The starting design is a nanobody directed at a four-helix bundle protein from Weeksellaceae.

Target: MNKIKINLDKSNLNAIVYILMNFEIPVEASNFAFKALLSICEDVCIKLEKKAITERKNTKNFNISLKYFEAFALENVLRLFLDQNNEEHYILNSARLVANQINAKL

Starting nanobody: QVQLVETGGGLVQTGGSLRLSCKASGRTSSILSIGWFRQAPGKERDFVAKIKWITRTTTYADSVKGRFTISRDNASNMVYLLMNNLKPEDTAVYYCAAARRLAYDNNDPENFAYWGQGTQVTVSS

The two are predicted to dock like this:
């Protein structure tokens, strides 16, 4: 499977990391397939945290490359977060930006 | 890998107090929350309290609300459970447990990936 590239700035990346560090998954979303995606997304969280440190002084947009299943898992978790939070603010806009980029390239 | 070590258990009279401590070590950046469970002989592990690692948001079982306080020291990997107004039904082995990121929001023991060895709390009549 080809890799998926997402383009974002450090503020978008920091918002995604914040979501992944603090979002508790609603038990109502539990199913066998989603548990597998959560396991993959734990590894994605580590990758994104490291990238956020690397890019902490970068004022330009940059790419992050994800394996197909990593991108799929990330989008699914971000969509679940967005379903639970429907107000307009920067963190939600960053989640939409990243989820929409992934979806367009899957 | 996260390791958890509990201390502070013991024997106390009804109405007394104890403070349990949990030291987390290893890859603590992966922790979503740290909590306490307790298990009486022949019973399942019951949720007591948890604290989110980053936000410090706390959750308590109904049976301990107003009596128990969970806290985390700011710059340390220590989590505390202050238990006041102890009752005989609080007698159990108390376990410190850590949930990894993206755990479910219910307080099921299965959502906690790392466990300490347990410390005995005995509340006498």
């Amino acid at each position: 499977m080809n890799k998926i590239k997402i383009n974002l700035d450090k503020s978008n990346l920091n918002a995604i990391v914040y979501i992944l560090m603090n979002f508790e998954i609603p038990v109502e979303a539990s199913n066998f397939a989603f548990k597998a995606l959560l396991s993959i997304c734990e590894d994605v969280c580590i990758k994104l945290e490291k990238k956020a440190i690397t890019e902490r002084k970068n004022t330009k947009n940059f790419n992050i490359s994800l394996k197909y299943f990593e991108a799929f898992a990330l989008e699914n978790v971000l969509r679940l977060f967005l379903d639970q939070n429907n107000e307009e603010h920067y963190i939600l806009n960053s989640a939409r930006l990243v989820a929409n980029q992934i979806n367009a390239k899957l | 890998q996260v390791q958890l070590v509990e201390t502070g258990g013991g024997l106390v009279q009804t109405g007394g107090s104890l403070r349990l401590s949990c030291k987390a070590s290893g890859r603590t950046s992966s922790i979503l929350s740290i909590g306490w469970f307790r298990q009486a002989p022949g019973k399942e592990r019951d949720f007591v309290a948890k604290i989110k690692w980053i936000t410090r948001t706390t959750t308590y079982a109904d049976s301990v609300k107003g009596r128990f306080t969970i806290s985390r020291d700011n710059a340390s990997n220590m989590v505390y459970l202050l238990m006041n107004n102890l009752k005989p039904e609080d007698t159990a082995v108390y376990y410190c447990a850590a949930a990894r990121r993206l755990a479910y929001d219910n307080n099921d023991p299965e959502n906690f990936a790392y466990w300490g060895q347990g410390t005995q709390v005995t509340v006498s009549s």

Residues are numbered sequentially along each chain, not by an antibody scheme. All structures and effects described here come from computation, not from experiment.

The nanobody sits on a target loop and its neighboring helices. Its CDR3, from Arg100 to Asn106, runs along the loop around target Ile25 and reaches the helix bearing Leu38, Glu42 and Glu49. Leu32 of CDR1 and Lys50, Lys52 and Ile54 of CDR2 meet the target between Met21 and Glu24. Each step edits the parent, the best design so far.

The first edit, T55D in CDR2, is predicted to strengthen binding. Thr55 only grazes target Tyr18 and Asn22, whereas Asp55 forms a hydrogen bond to Asn22. Elsewhere, binder Lys52 gains packing against Asn22, and Leu102 against target Leu20. Closer engagement of Asn22 may explain the gain. This variant becomes the parent.

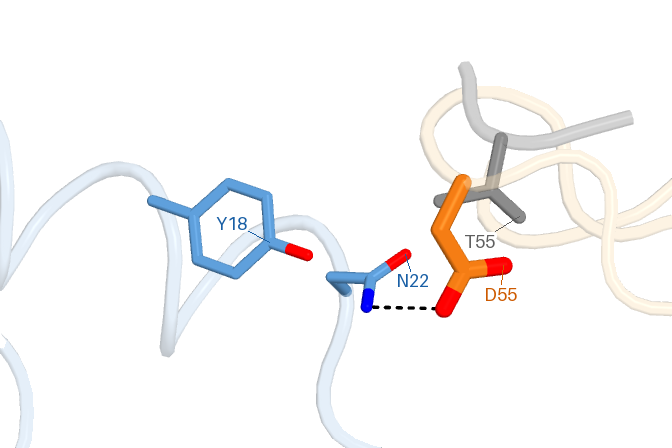
T55D beside target Tyr18 and Asn22, with the old side chain gray, the new one orange and target residues blue. The close-ups each come from a single predicted structure, whose polar contacts are dashed; the text follows the consensus of the predictions, so the two can differ.

With D55F, the modelled interface deteriorates sharply. Phenylalanine has no polar group to replace the aspartate's hydrogen bond to target Asn22, and its ring may be too bulky here. No reliable pose emerges, so Asp55 stays.

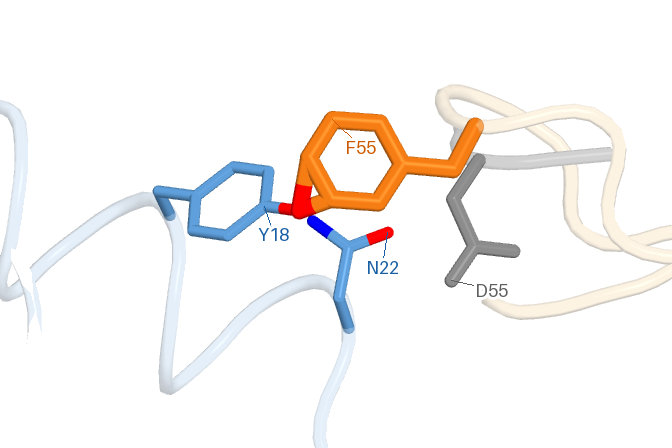
D55F with target Tyr18 and Asn22.

L32F, in CDR1, is expected to reduce affinity greatly. Leu32 rests on target Asn22 and Glu24, where the helix gives way to the loop. The variant cannot be placed with confidence, perhaps because a rigid ring does not fit where leucine does.

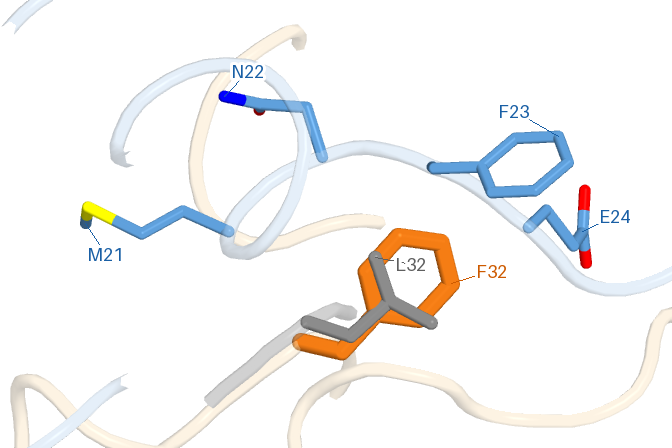
L32F with target Met21, Asn22, Phe23 and Glu24.

The CDR3 variant Y104H is predicted to bind far more weakly. Tyr104 lies between the target's loop and a helix, touching Ile25, Val27, Ser30, Lys35 and Leu38. Histidine is smaller and more polar, and probably covers this partly hydrophobic patch poorly, although its pose is too uncertain to tell.

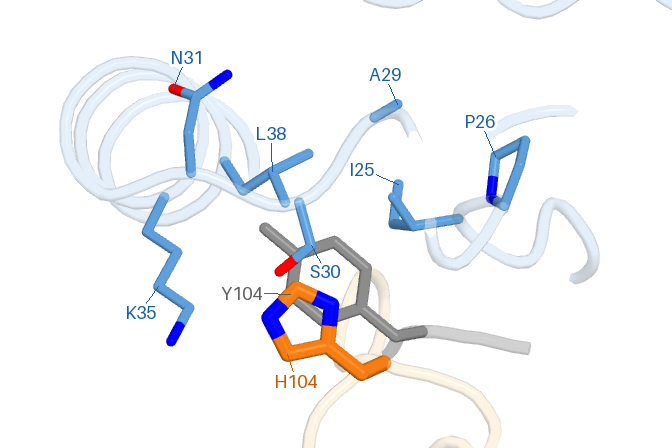
Y104H amid target residues including Ile25, Ser30, Lys35 and Leu38.

L32I is predicted to weaken binding. Ile32 keeps leucine's contacts with target Asn22 and Glu24 and adds Met21 and Phe23, so the contacts do not explain the loss. Branching closer to the backbone may suit the site less well. Touching more residues need not mean a better fit, and Leu32 is retained.

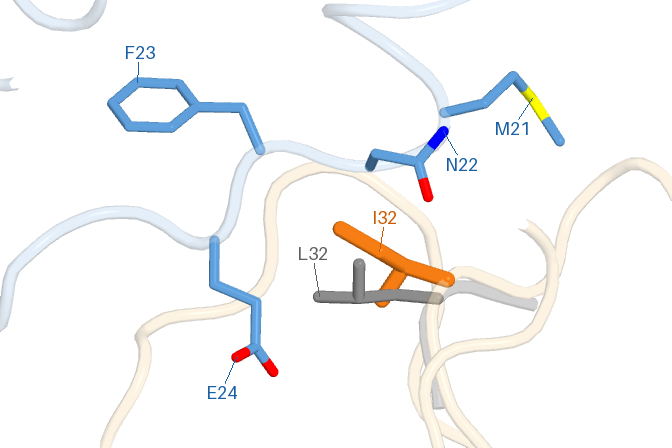
L32I with target Met21, Asn22, Phe23 and Glu24.

A103P is predicted to bind much worse. In the parent, the backbone of Ala103 is hydrogen-bonded to that of target Ile25. Proline lacks an amide hydrogen and restricts the backbone's shape, and either property could disrupt this pairing. The variant has no dependable pose.

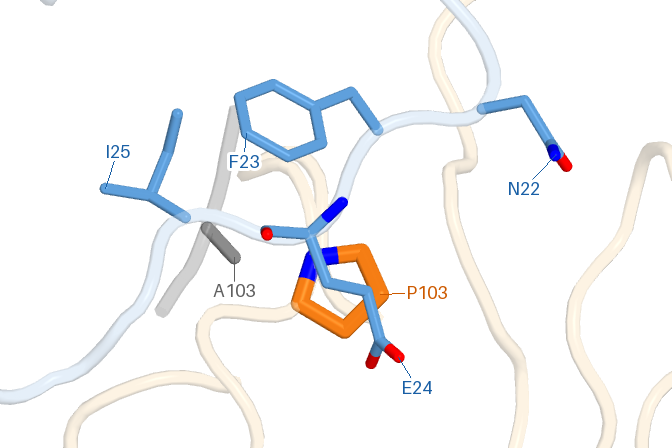
A103P laid onto the parent's pose, near target Phe23, Glu24 and Ile25.

Y104R is expected to reduce affinity severely, and its placement is uncertain. A flexible, charged chain replaces the ring that packs against target Ile25, Val27 and Leu38, and it would bring positive charge near target Lys35. Together with the histidine result, this suggests that the patch prefers a large, neutral aromatic group.

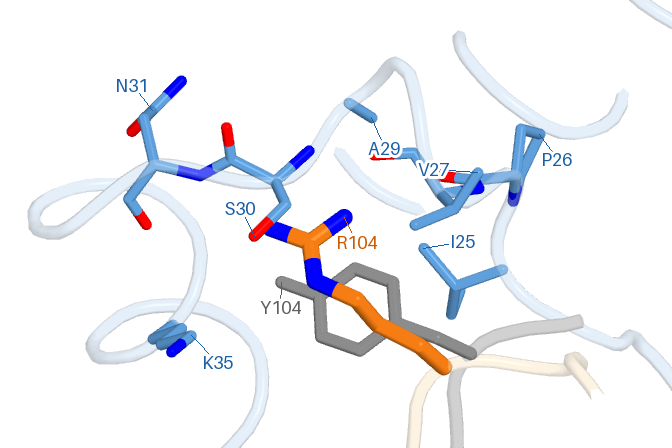
Y104R laid onto the parent's pose, near target Ile25, Val27, Ser30 and Lys35.

The modelled interface deteriorates markedly with L102M. Leu102 nestles among target Leu20, Ile25, Cys41 and Glu42. Methionine is also hydrophobic, but it is longer, unbranched and more flexible. It yields no convincing complex, which suggests that shape matters in this pocket.

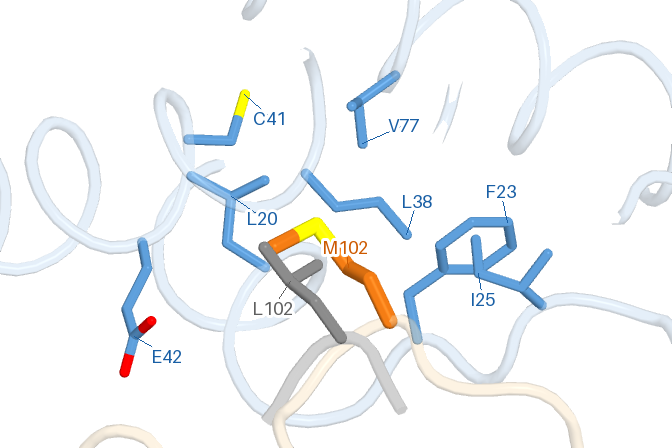
L102M amid target residues including Leu20, Ile25, Cys41 and Glu42.

L102N is predicted to bind far worse, again without a settled pose. Asparagine roughly resembles leucine in outline, but it would set a polar amide against target Leu20 and Ile25. Burying that group probably costs more than the pocket can repay.

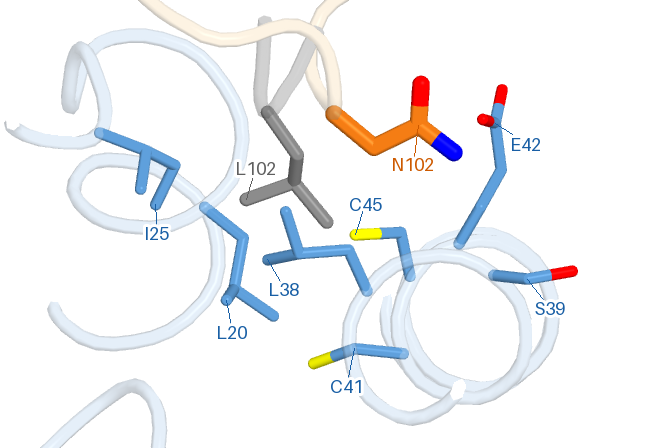
L102N laid onto the parent's pose, near target Leu20, Ile25, Cys41 and Glu42.

D55A leaves predicted binding about the same. Ala55 packs against target Asn22 and hydrogen-bonds to it through the backbone, while binder Leu102 loses its contact with target Leu20. The carboxylate thus appears dispensable if a small residue can engage Asn22 another way. With no clear gain, the parent keeps Asp55.

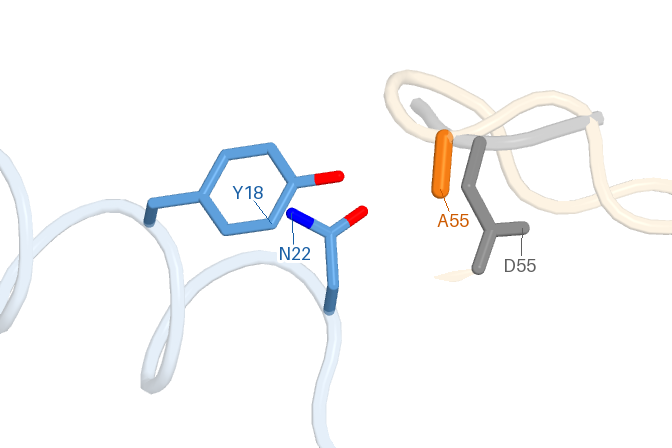
D55A with target Tyr18 and Asn22.

D105R is expected to enhance affinity. Asp105 hydrogen-bonds to the backbone of target Val27, but its negative charge lies close to target Glu28. Arg105 bonds to the backbone of Glu24 instead, preserving the packing on Glu24 and Pro26 and the backbone pairing with Ile25. Relief of charge repulsion beside this acidic loop is a likely cause. The parent is now T55D+D105R.

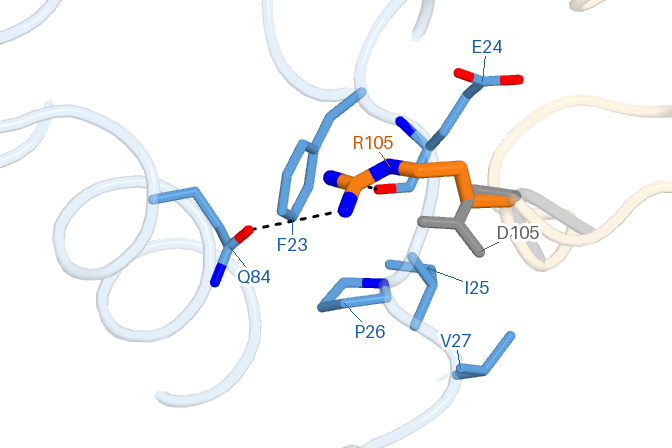
D105R along target Phe23 to Val27, with Gln84 also drawn.

D55Y is predicted to weaken binding substantially. Tyr55 packs on target Tyr18 and Asn22 but gives up the hydrogen bond to Asn22. Nearby, binder Leu32, Lys52 and Ile54 lose packing on Glu24, Asn22 and Tyr18, respectively, although Leu102 picks up target Ile25 and Leu38. The ring seems to push its neighbors out of place, in keeping with the phenylalanine result.

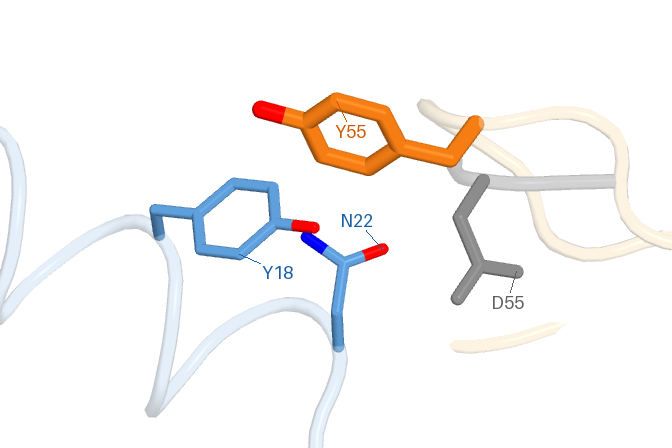
D55Y with target Tyr18 and Asn22.

The L32Y variant is predicted to bind much more weakly. Tyrosine's hydroxyl could in principle bond to target Asn22 or Glu24, which leucine only packs against, yet no trustworthy pose results. As with phenylalanine, the ring is probably the obstacle.

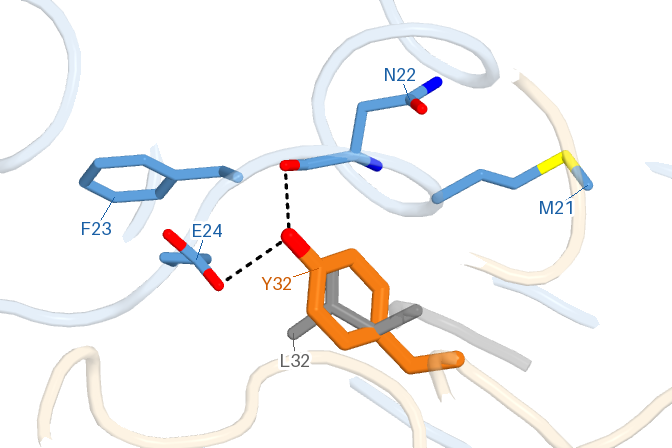
L32Y with target Met21, Asn22, Phe23 and Glu24.

With L102K, the modelled interface deteriorates severely. Lysine might pair with target Glu42, but it would put a charge where leucine also meets the nonpolar Leu20 and Cys41. The complex is too uncertain to show any such salt bridge.

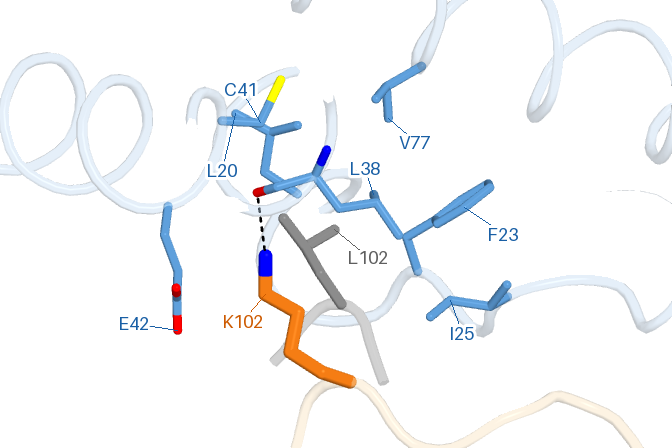
L102K amid target residues including Leu20, Cys41 and Glu42.

L102V is expected to reduce affinity steeply, and it has no well-defined binding mode. Valine is hydrophobic and branched but shorter, and may fall short of target Leu20 and Cys41. The edits at this position together suggest a need for both leucine's shape and its nonpolar character.

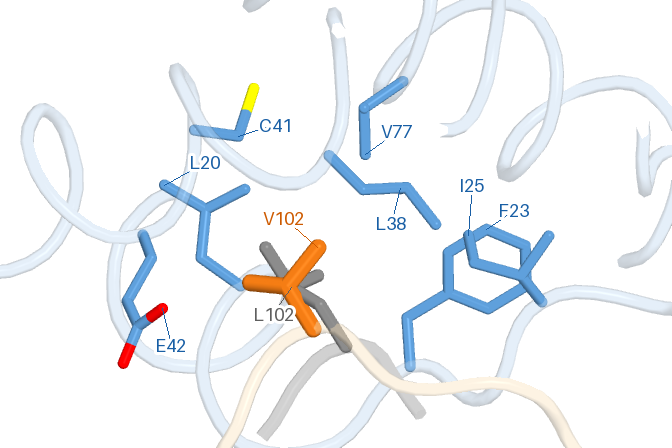
L102V amid target residues including Leu20, Ile25 and Cys41.

R101P is predicted to bind more tightly. In the parent, Arg101 packs on target Cys45 and forms a salt bridge with Glu49. Pro101 gives up both and packs on target Met21. The contacts alone do not account for the gain, but proline may hold CDR3 in a shape that suits the target. The edit is kept.

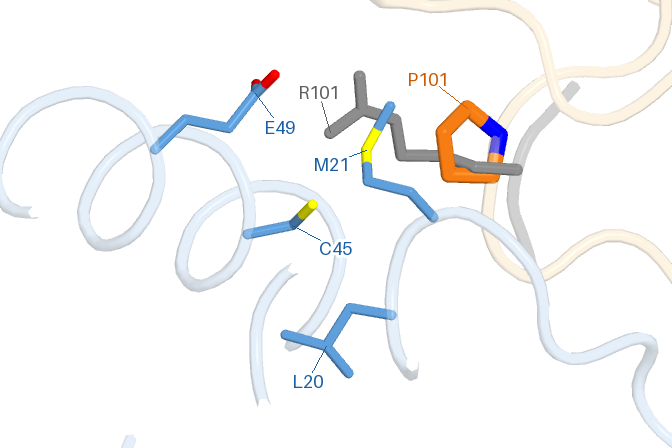
R101P with target Leu20, Met21, Cys45 and Glu49.

The best design overall is T55D+R101P+D105R. It is predicted to bind far more tightly than the starting nanobody, and its interface is modelled with confidence.

Final nanobody: QVQLVETGGGLVQTGGSLRLSCKASGRTSSILSIGWFRQAPGKERDFVAKIKWIDRTTTYADSVKGRFTISRDNASNMVYLLMNNLKPEDTAVYYCAAARPLAYRNNDPENFAYWGQGTQVTVSS

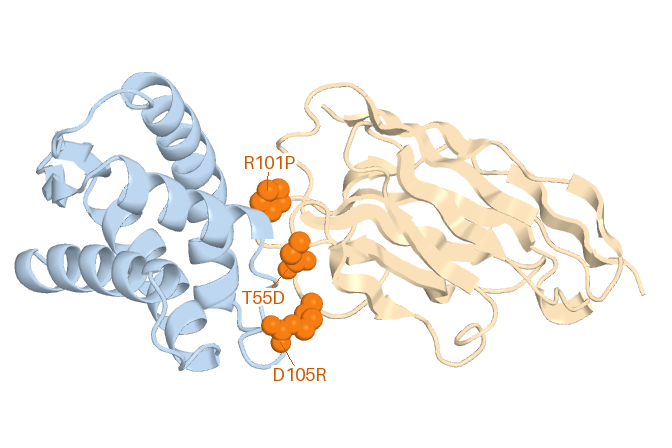
The final complex, with the target pale blue, the binder pale orange and the side chains that differ from the start as orange spheres.

Against this target, the predictions favor an interface carried by CDR3: leucine at 102 in the pocket of target Leu20, Ile25 and Cys41, a backbone at 103 free to pair with Ile25, and tyrosine at 104 between the loop and Leu38. They prefer arginine to aspartate at 105, beside the acidic loop, and proline to arginine at 101, against Met21. Around target Asn22, they favor leucine at 32 and a small residue able to hydrogen-bond at 55, where aspartate and alanine fare similarly. Salt bridges from binder Lys50 to Glu24 and from Arg100 to Glu42 persist in the final model, though neither is tested by an edit.

The changes to avoid, by these predictions, are aromatic rings at 32 or 55, isoleucine at 32, proline at 103, histidine or arginine at 104, and polar, charged or differently shaped side chains at 102.